Designing a minibinder against a bacterial MarR-type protein

The target is a bacterial protein containing a MarR-type helix-turn-helix domain. Its binding site is mostly helical, with a short stretch of loop, and mixes hydrophobic side chains with charged ones, many of them basic.

Target sequence: MHSPKRKLFLDLVRAIFRVNGLLLADGDRMAERAGLTSARWKVIGIVALTSAGVTVPGIARALGQSRQAVQRITDVMQIDGLVRYEINPRHKRSSLVQLTDHGQQVYNELRAVQDPWAIGHTEDTSVEELESALRLMQRLINRME

Starting binder, 74 residues: MSEEEREEIKALKSAIAAVSKEIAELEEELERVESSGGGEGDDEKKHKIADISSKIEKAKQELRQLKFLLLLSQ

Backbone model:
């Protein structure tokens, strides 16, 4: 713990956790403006990443949540018309979750809220700073995966 | 260990206790709702179960993060 580099790295880890918590709180506020719970916002974001659809286990892995909790969320989202289940031709026991037209519209509205949020948080941050931070984060991700 | 570090460890331990209690309370509430009346097709019950489950998952993730921060502080 006496190395300046190791101290700075541990300080960075603490900052990452703090920023993560603050980002999740902002995500919740943005979701509320679009009429969504935090849970639904996260699921919509994952499903929207693929046009082919995503299984419940796939969503669970992406969110770090149990399959059972994710299944409960997607079931109510289906009831509310945000998602639908499609037969998975590659695995009969694992339906694919896809956005409905309404779900896609909600996702588009969420993206429209995201732009002012990103602009506001980067007013005094240069492109060079963002690129440098991103390179560091990607190196850490690559090492840990 | 500085006084600042000692205070941070106390705050982390307190937060861990509070979140653990919240999880236990939410798990009890979930069990009560799952045990209550209402059929398989009761959409209101399903929404309530999903809401409580989401709170539990969020709190569990927060608990893991707090425990890791405590580990880093020791």

The binder meets the target mainly through its second helix, where every swap lies unless noted otherwise. Each mutant is built on and compared with the template, the best design so far. All structures and effects on binding described here are computed predictions, not laboratory measurements.

What does E34W/E57T do? Binder E34, in the first helix, forms a salt bridge with target R72, while binder E57 rests against target Q65 and A69 and hydrogen-bonds to the target backbone at S66.

Result: A large predicted loss. The mutant cannot be placed reliably on the target, and removing either glutamate could be responsible.

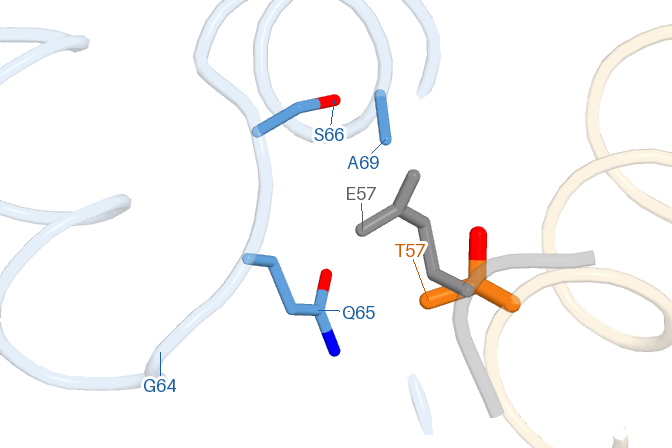
E57T beside target G64, Q65, S66 and A69, with the old side chain gray, the new one orange and target residues blue. These views use one predicted model apiece and draw its polar contacts as dashes; the description keeps to bonds found in a majority of the models.

How does D43E/A50I fare? Binder D43 touches target I79, and binder A50 lies against target R72 and V76.

Result: It scores far below the template, with no dependable binding geometry. Isoleucine may crowd the target helix, though this pair cannot separate the swaps.

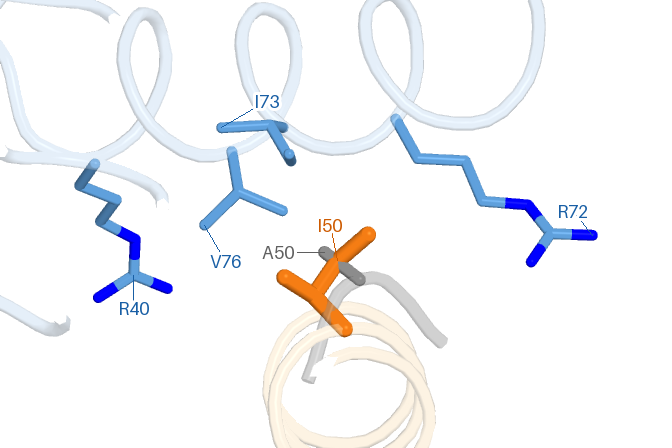
A50I with target R40, R72, I73 and V76.

What about I49Y, which puts an aromatic ring where the binder's isoleucine leans on target R72?

Result: It underperforms in silico. Tyrosine can stack with arginine in principle, but the modelled complex is too uncertain to explain the loss.

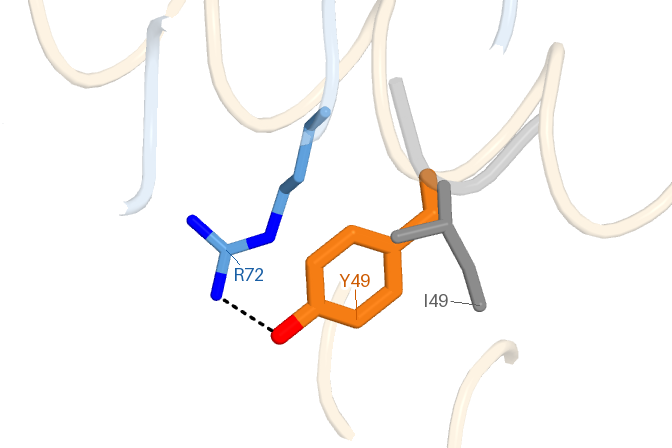
I49Y next to target R72.

What follows from A50W/F68L? Binder A50 contacts target R72 and V76, and binder F68 meets the ring of target F17.

Result: The predicted loss is large, and the binder's placement is unclear. Excess bulk at position 50 or the missing ring at 68 could each contribute.

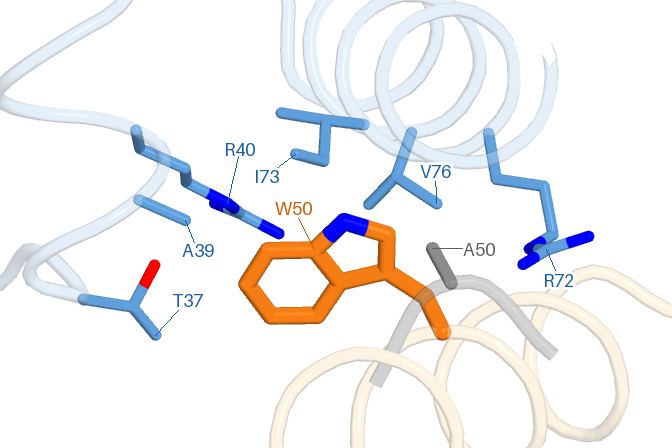
A50W among target T37, A39, R40, R72, I73 and V76.

What does E57N do alone? It shortens and neutralizes the binder side chain that reaches target Q65, S66 and A69.

Result: The mutant scores below the template and has no settled position. Asparagine may be too short to keep the contacts that glutamate makes in this template.

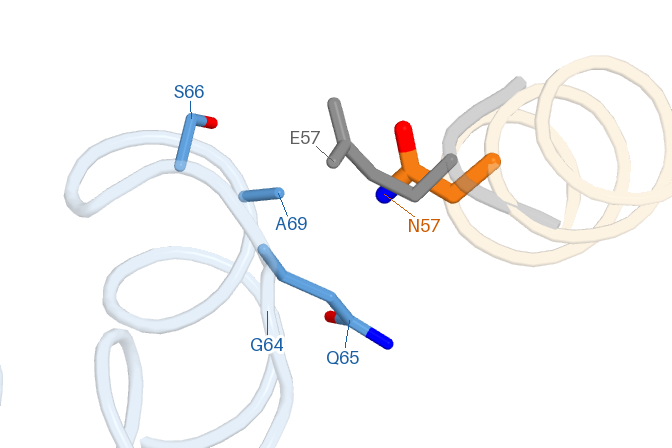
E57N near target G64, Q65, S66 and A69.

And A50I by itself, replacing the binder's methyl group against target R72 and V76?

Result: It underperforms heavily in silico, without a trustworthy complex. This swap is thus enough for a large loss without D43E, probably because the helices approach too closely for a branched side chain.

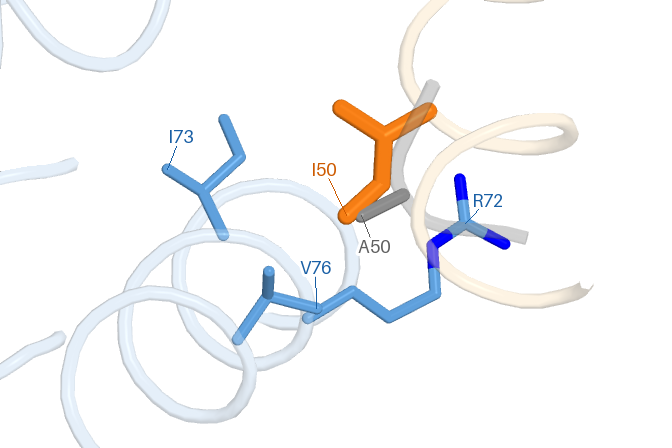
A50I facing target R72, I73 and V76.

What happens with I49W/F68R? Binder I49 touches target R72, and binder F68 touches target F17.

Result: A large predicted loss, with no reliable docking. Tryptophan may fit poorly, as tyrosine perhaps did, or arginine may be too polar for the surface around target F17.

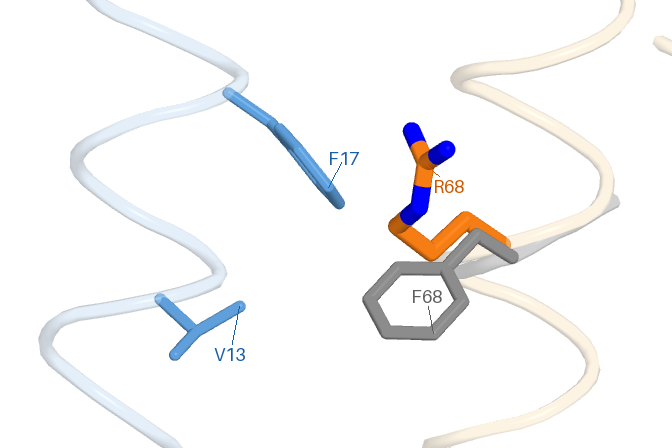
F68R, overlaid on the template's pose, with target V13 and F17.

What does the charge reversal K58E do? Binder K58 forms a salt bridge with target D28.

Result: A predicted gain, and this mutant becomes the template. Binder E58 hydrogen-bonds to target S38 and pairs with target K42, while binder A50 picks up target I73. An acid seems to suit this spot because a hydroxyl and a positive charge are both within reach.

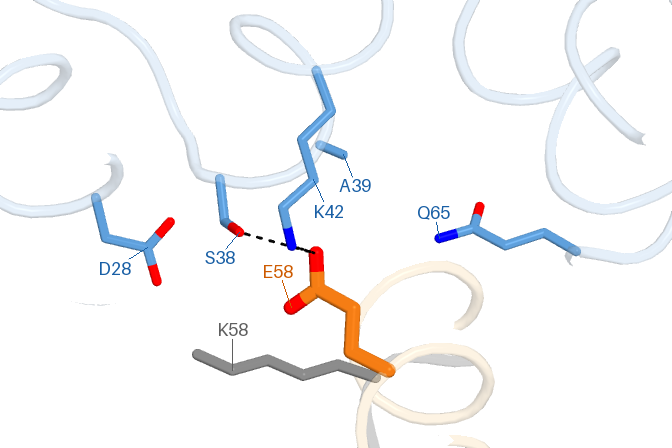
K58E with target D28, S38, A39, K42 and Q65.

How does E8W/E57N compare? Binder E8, in the first helix, has a salt bridge to target R14, and binder E57 contacts target Q65, S66 and A69.

Result: It scores far below the template, and its geometry is uncertain. E57N was unfavorable alone earlier, so the part played by E8W is unknown.

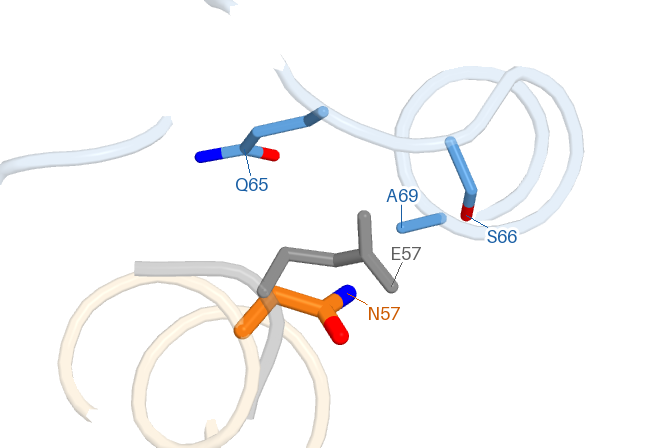
E57N beside target Q65, S66 and A69.

What about E58F, which replaces the binder acid held by target S38 and K42?

Result: The mutant underperforms by a wide margin in silico, and no clear complex emerges. Phenylalanine can make neither the hydrogen bond nor the salt bridge, which likely explains the drop.

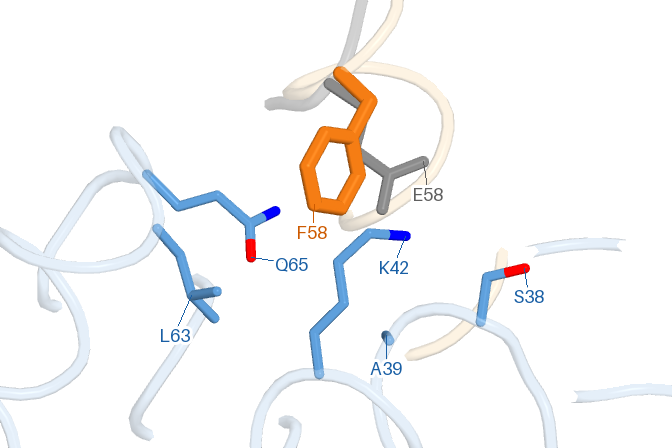
E58F among target S38, A39, K42, L63 and Q65.

What does E8I/F68M change? Binder E8 pairs with target R14, and binder F68 lies on target F17.

Result: It scores level with the template, which is kept. Binder I8 makes no lasting contact, while binder M68 still covers target F17. This suggests that the salt bridge is dispensable and that a flexible hydrophobic chain can stand in for the ring.

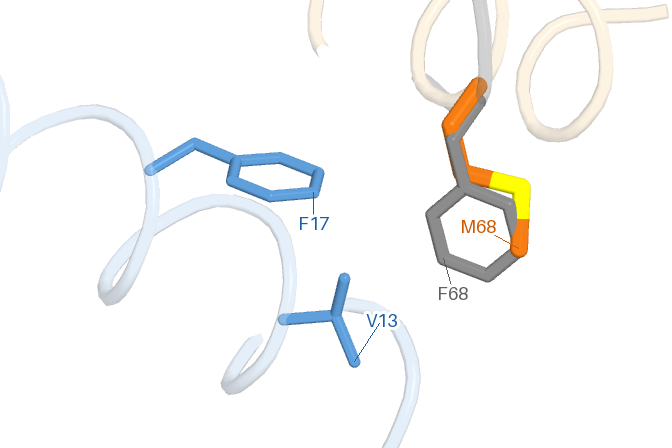
F68M with target V13 and F17.

How does H47G/E58D fare? Binder H47 touches target V76 and hydrogen-bonds to target D80, and binder E58 engages target S38 and K42.

Result: A predicted loss. Binder G47 only grazes target R40 and V76, and binder D58 keeps target K42 but trades target S38 for Q65. Binder D51 gains target T37 and R40, yet other links to target L63, R72 and V76 disappear. Either shortened residue might shift how the helix sits.

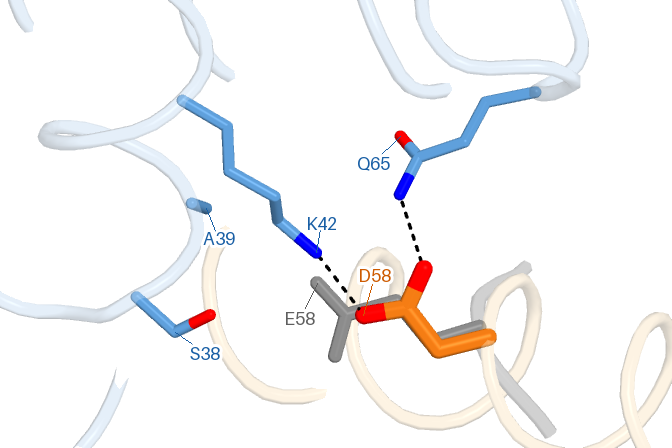
E58D near target S38, A39, K42 and Q65.

What comes of Q61L? Binder Q61 hydrogen-bonds to the target backbone at L63 and G64.

Result: Predicted binding is about unchanged, and the template stays. Binder L61 settles against target G64, perhaps making up for the lost hydrogen bonds.

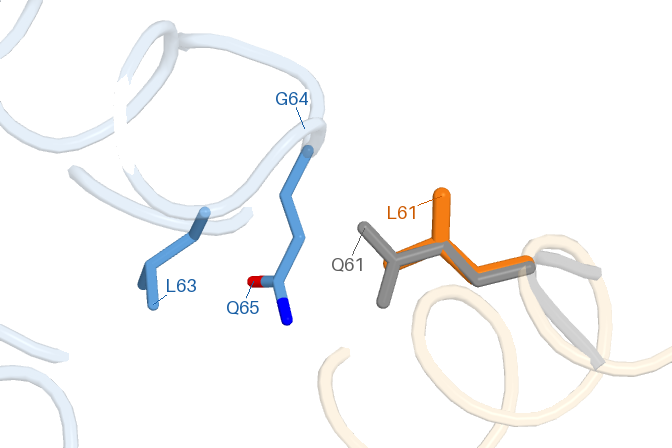
Q61L beside target L63, G64 and Q65.

What about Q65F/L69R? The binder's own Q65 touches target F17, and binder L69 touches target R14 and F17.

Result: It scores far below the template and cannot be positioned with confidence. The new arginine may repel target R14, although crowding by the phenylalanine is also possible.

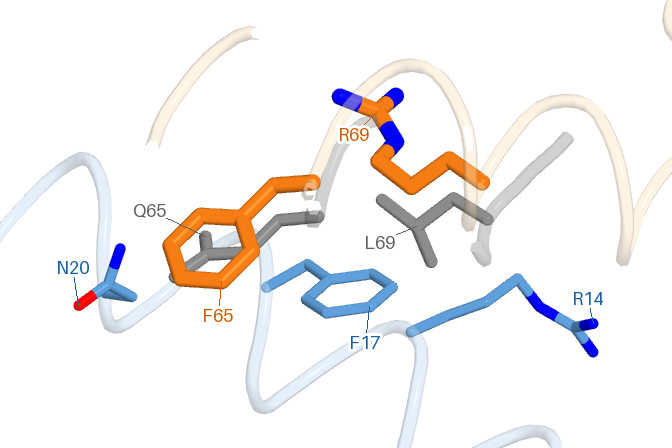
L69R and Q65F with target R14, F17 and N20.

What does H47W do, enlarging the binder ring that meets target V76 and D80?

Result: A large predicted loss, leaving the complex poorly defined. Tryptophan is probably too big to reproduce histidine's fit and its hydrogen bond to target D80.

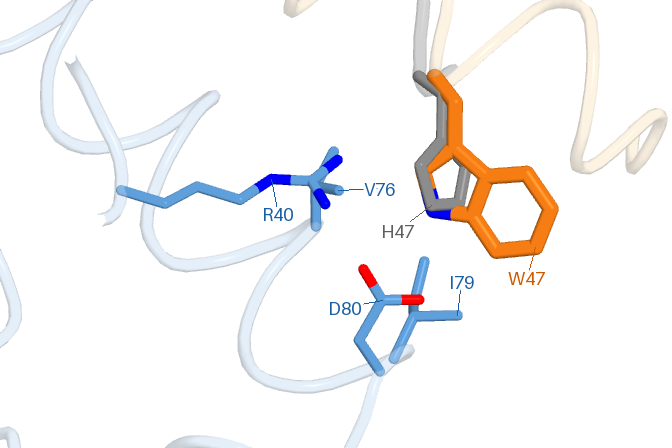
H47W among target R40, V76, I79 and D80.

How does L30A/I49K compare? Binder L30, in the first helix, brushes target R72, and binder I49 rests on the same arginine.

Result: It underperforms in silico. Binder A30 has no consistent contact, binder K49 brings a positive charge close to target R72, and binder E34 loses its salt bridge there. Repulsion is a plausible cause, though neither swap is tested alone.

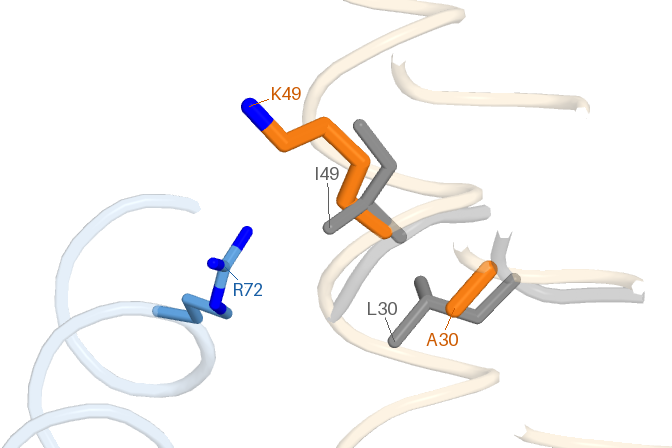
I49K and L30A around target R72.

What happens with K46F/H47N? Binder K46 skims target V76 and I79, while binder H47 contacts target V76 and D80.

Result: The mutant scores far below the template, with no convincing placement. Every mutant lacking H47 has lost ground, which suggests that the histidine matters, but K46F may contribute.

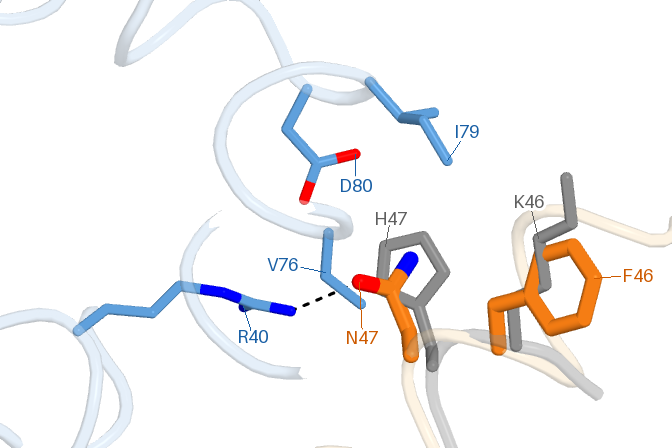
H47N and K46F with target R40, V76, I79 and D80.

What does L30F/S54W do? Binder L30 only just reaches target R72, and binder S54 makes slight contact with target A39 and I73.

Result: It outperforms the template in silico and replaces it. Binder F30 lies against target R72, and binder W54 nestles among target A39, K42, V43, L63, Q65, V70 and I73. Binder D51 gains a salt bridge to target R40, and the backbone of binder L72 a hydrogen bond to target R14. Binder E34, E57 and Q61 lose their links to target R72, A69 and L63, respectively. Tryptophan plausibly fills a largely hydrophobic pocket that serine left open, but the gain belongs to the pair.

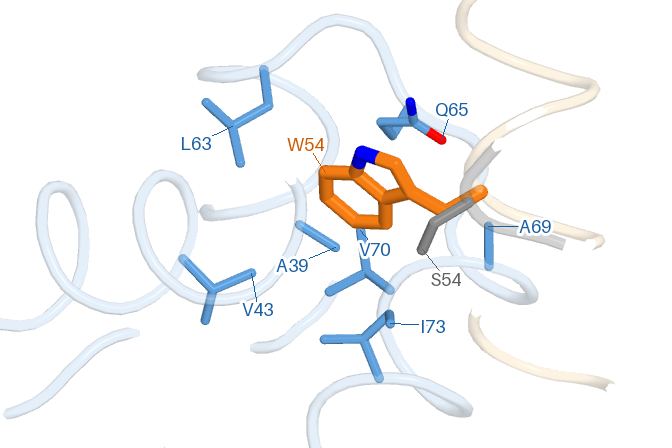
S54W among target A39, V43, L63, Q65, A69, V70 and I73.

How does E57G/L72I fare? Binder E57 now touches only target Q65, while binder L72 contacts target L10 and bonds through its backbone to target R14.

Result: A predicted gain, and both swaps are kept. Binder G57 grazes target Q65, and binder I72 lightly meets target L10, V13 and R14, which hardly explains the improvement. Nearby, binder S53 and Q61 gain packing against target A69 and G64, respectively, and the backbone of binder W54 hydrogen-bonds to target Q65. Unlike in the E57N mutants, the glutamate had already lost contacts, so removing it may cost little and let the helix sit closer.

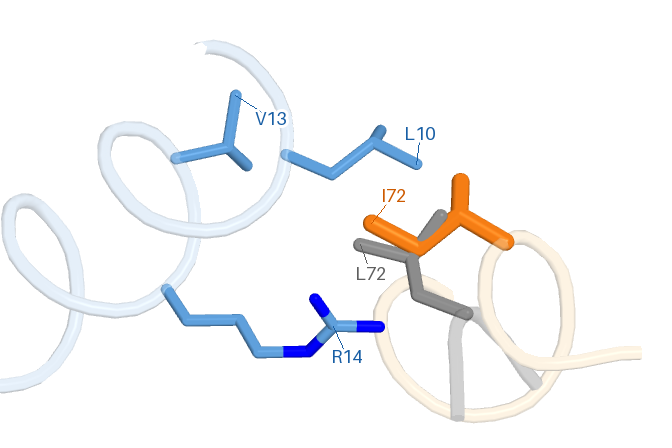
L72I with target L10, V13 and R14.

The best design overall carries L30F/S54W/E57G/K58E/L72I. It scores far above the starting binder, and its interface is predicted with confidence.

Final sequence: MSEEEREEIKALKSAIAAVSKEIAELEEEFERVESSGGGEGDDEKKHKIADISWKIGEAKQELRQLKFLLLISQ

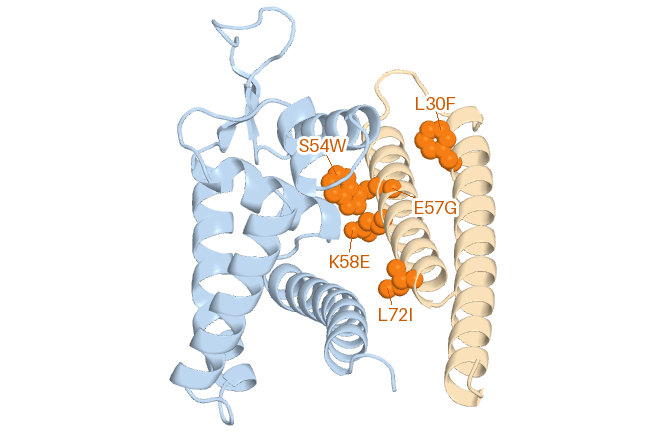
The whole final complex, with the target pale blue, the binder pale orange and side chains that differ from the start as orange spheres.

What does this target want from a binder? The predictions favor a helix with a large aromatic side chain at position 54, in the pocket around target V43, L63, V70 and I73, and glutamate at 58 for target S38 and K42. They favor a small alanine at binder position 50 and histidine at 47, facing target V76 and D80. Around target F17, they keep leucine at binder position 69 and accept phenylalanine or methionine at 68. Binder F30, against target R72, is supported only together with W54, and binder G57 and I72 only as a pair on that background.

The predictions disfavor bulk at binder position 50, tryptophan at 47, tyrosine at 49, phenylalanine at 58 and, in the earlier templates, asparagine at 57. With less certainty, since the evidence comes from paired swaps, they also argue against placing positive charge beside target R14 or R72.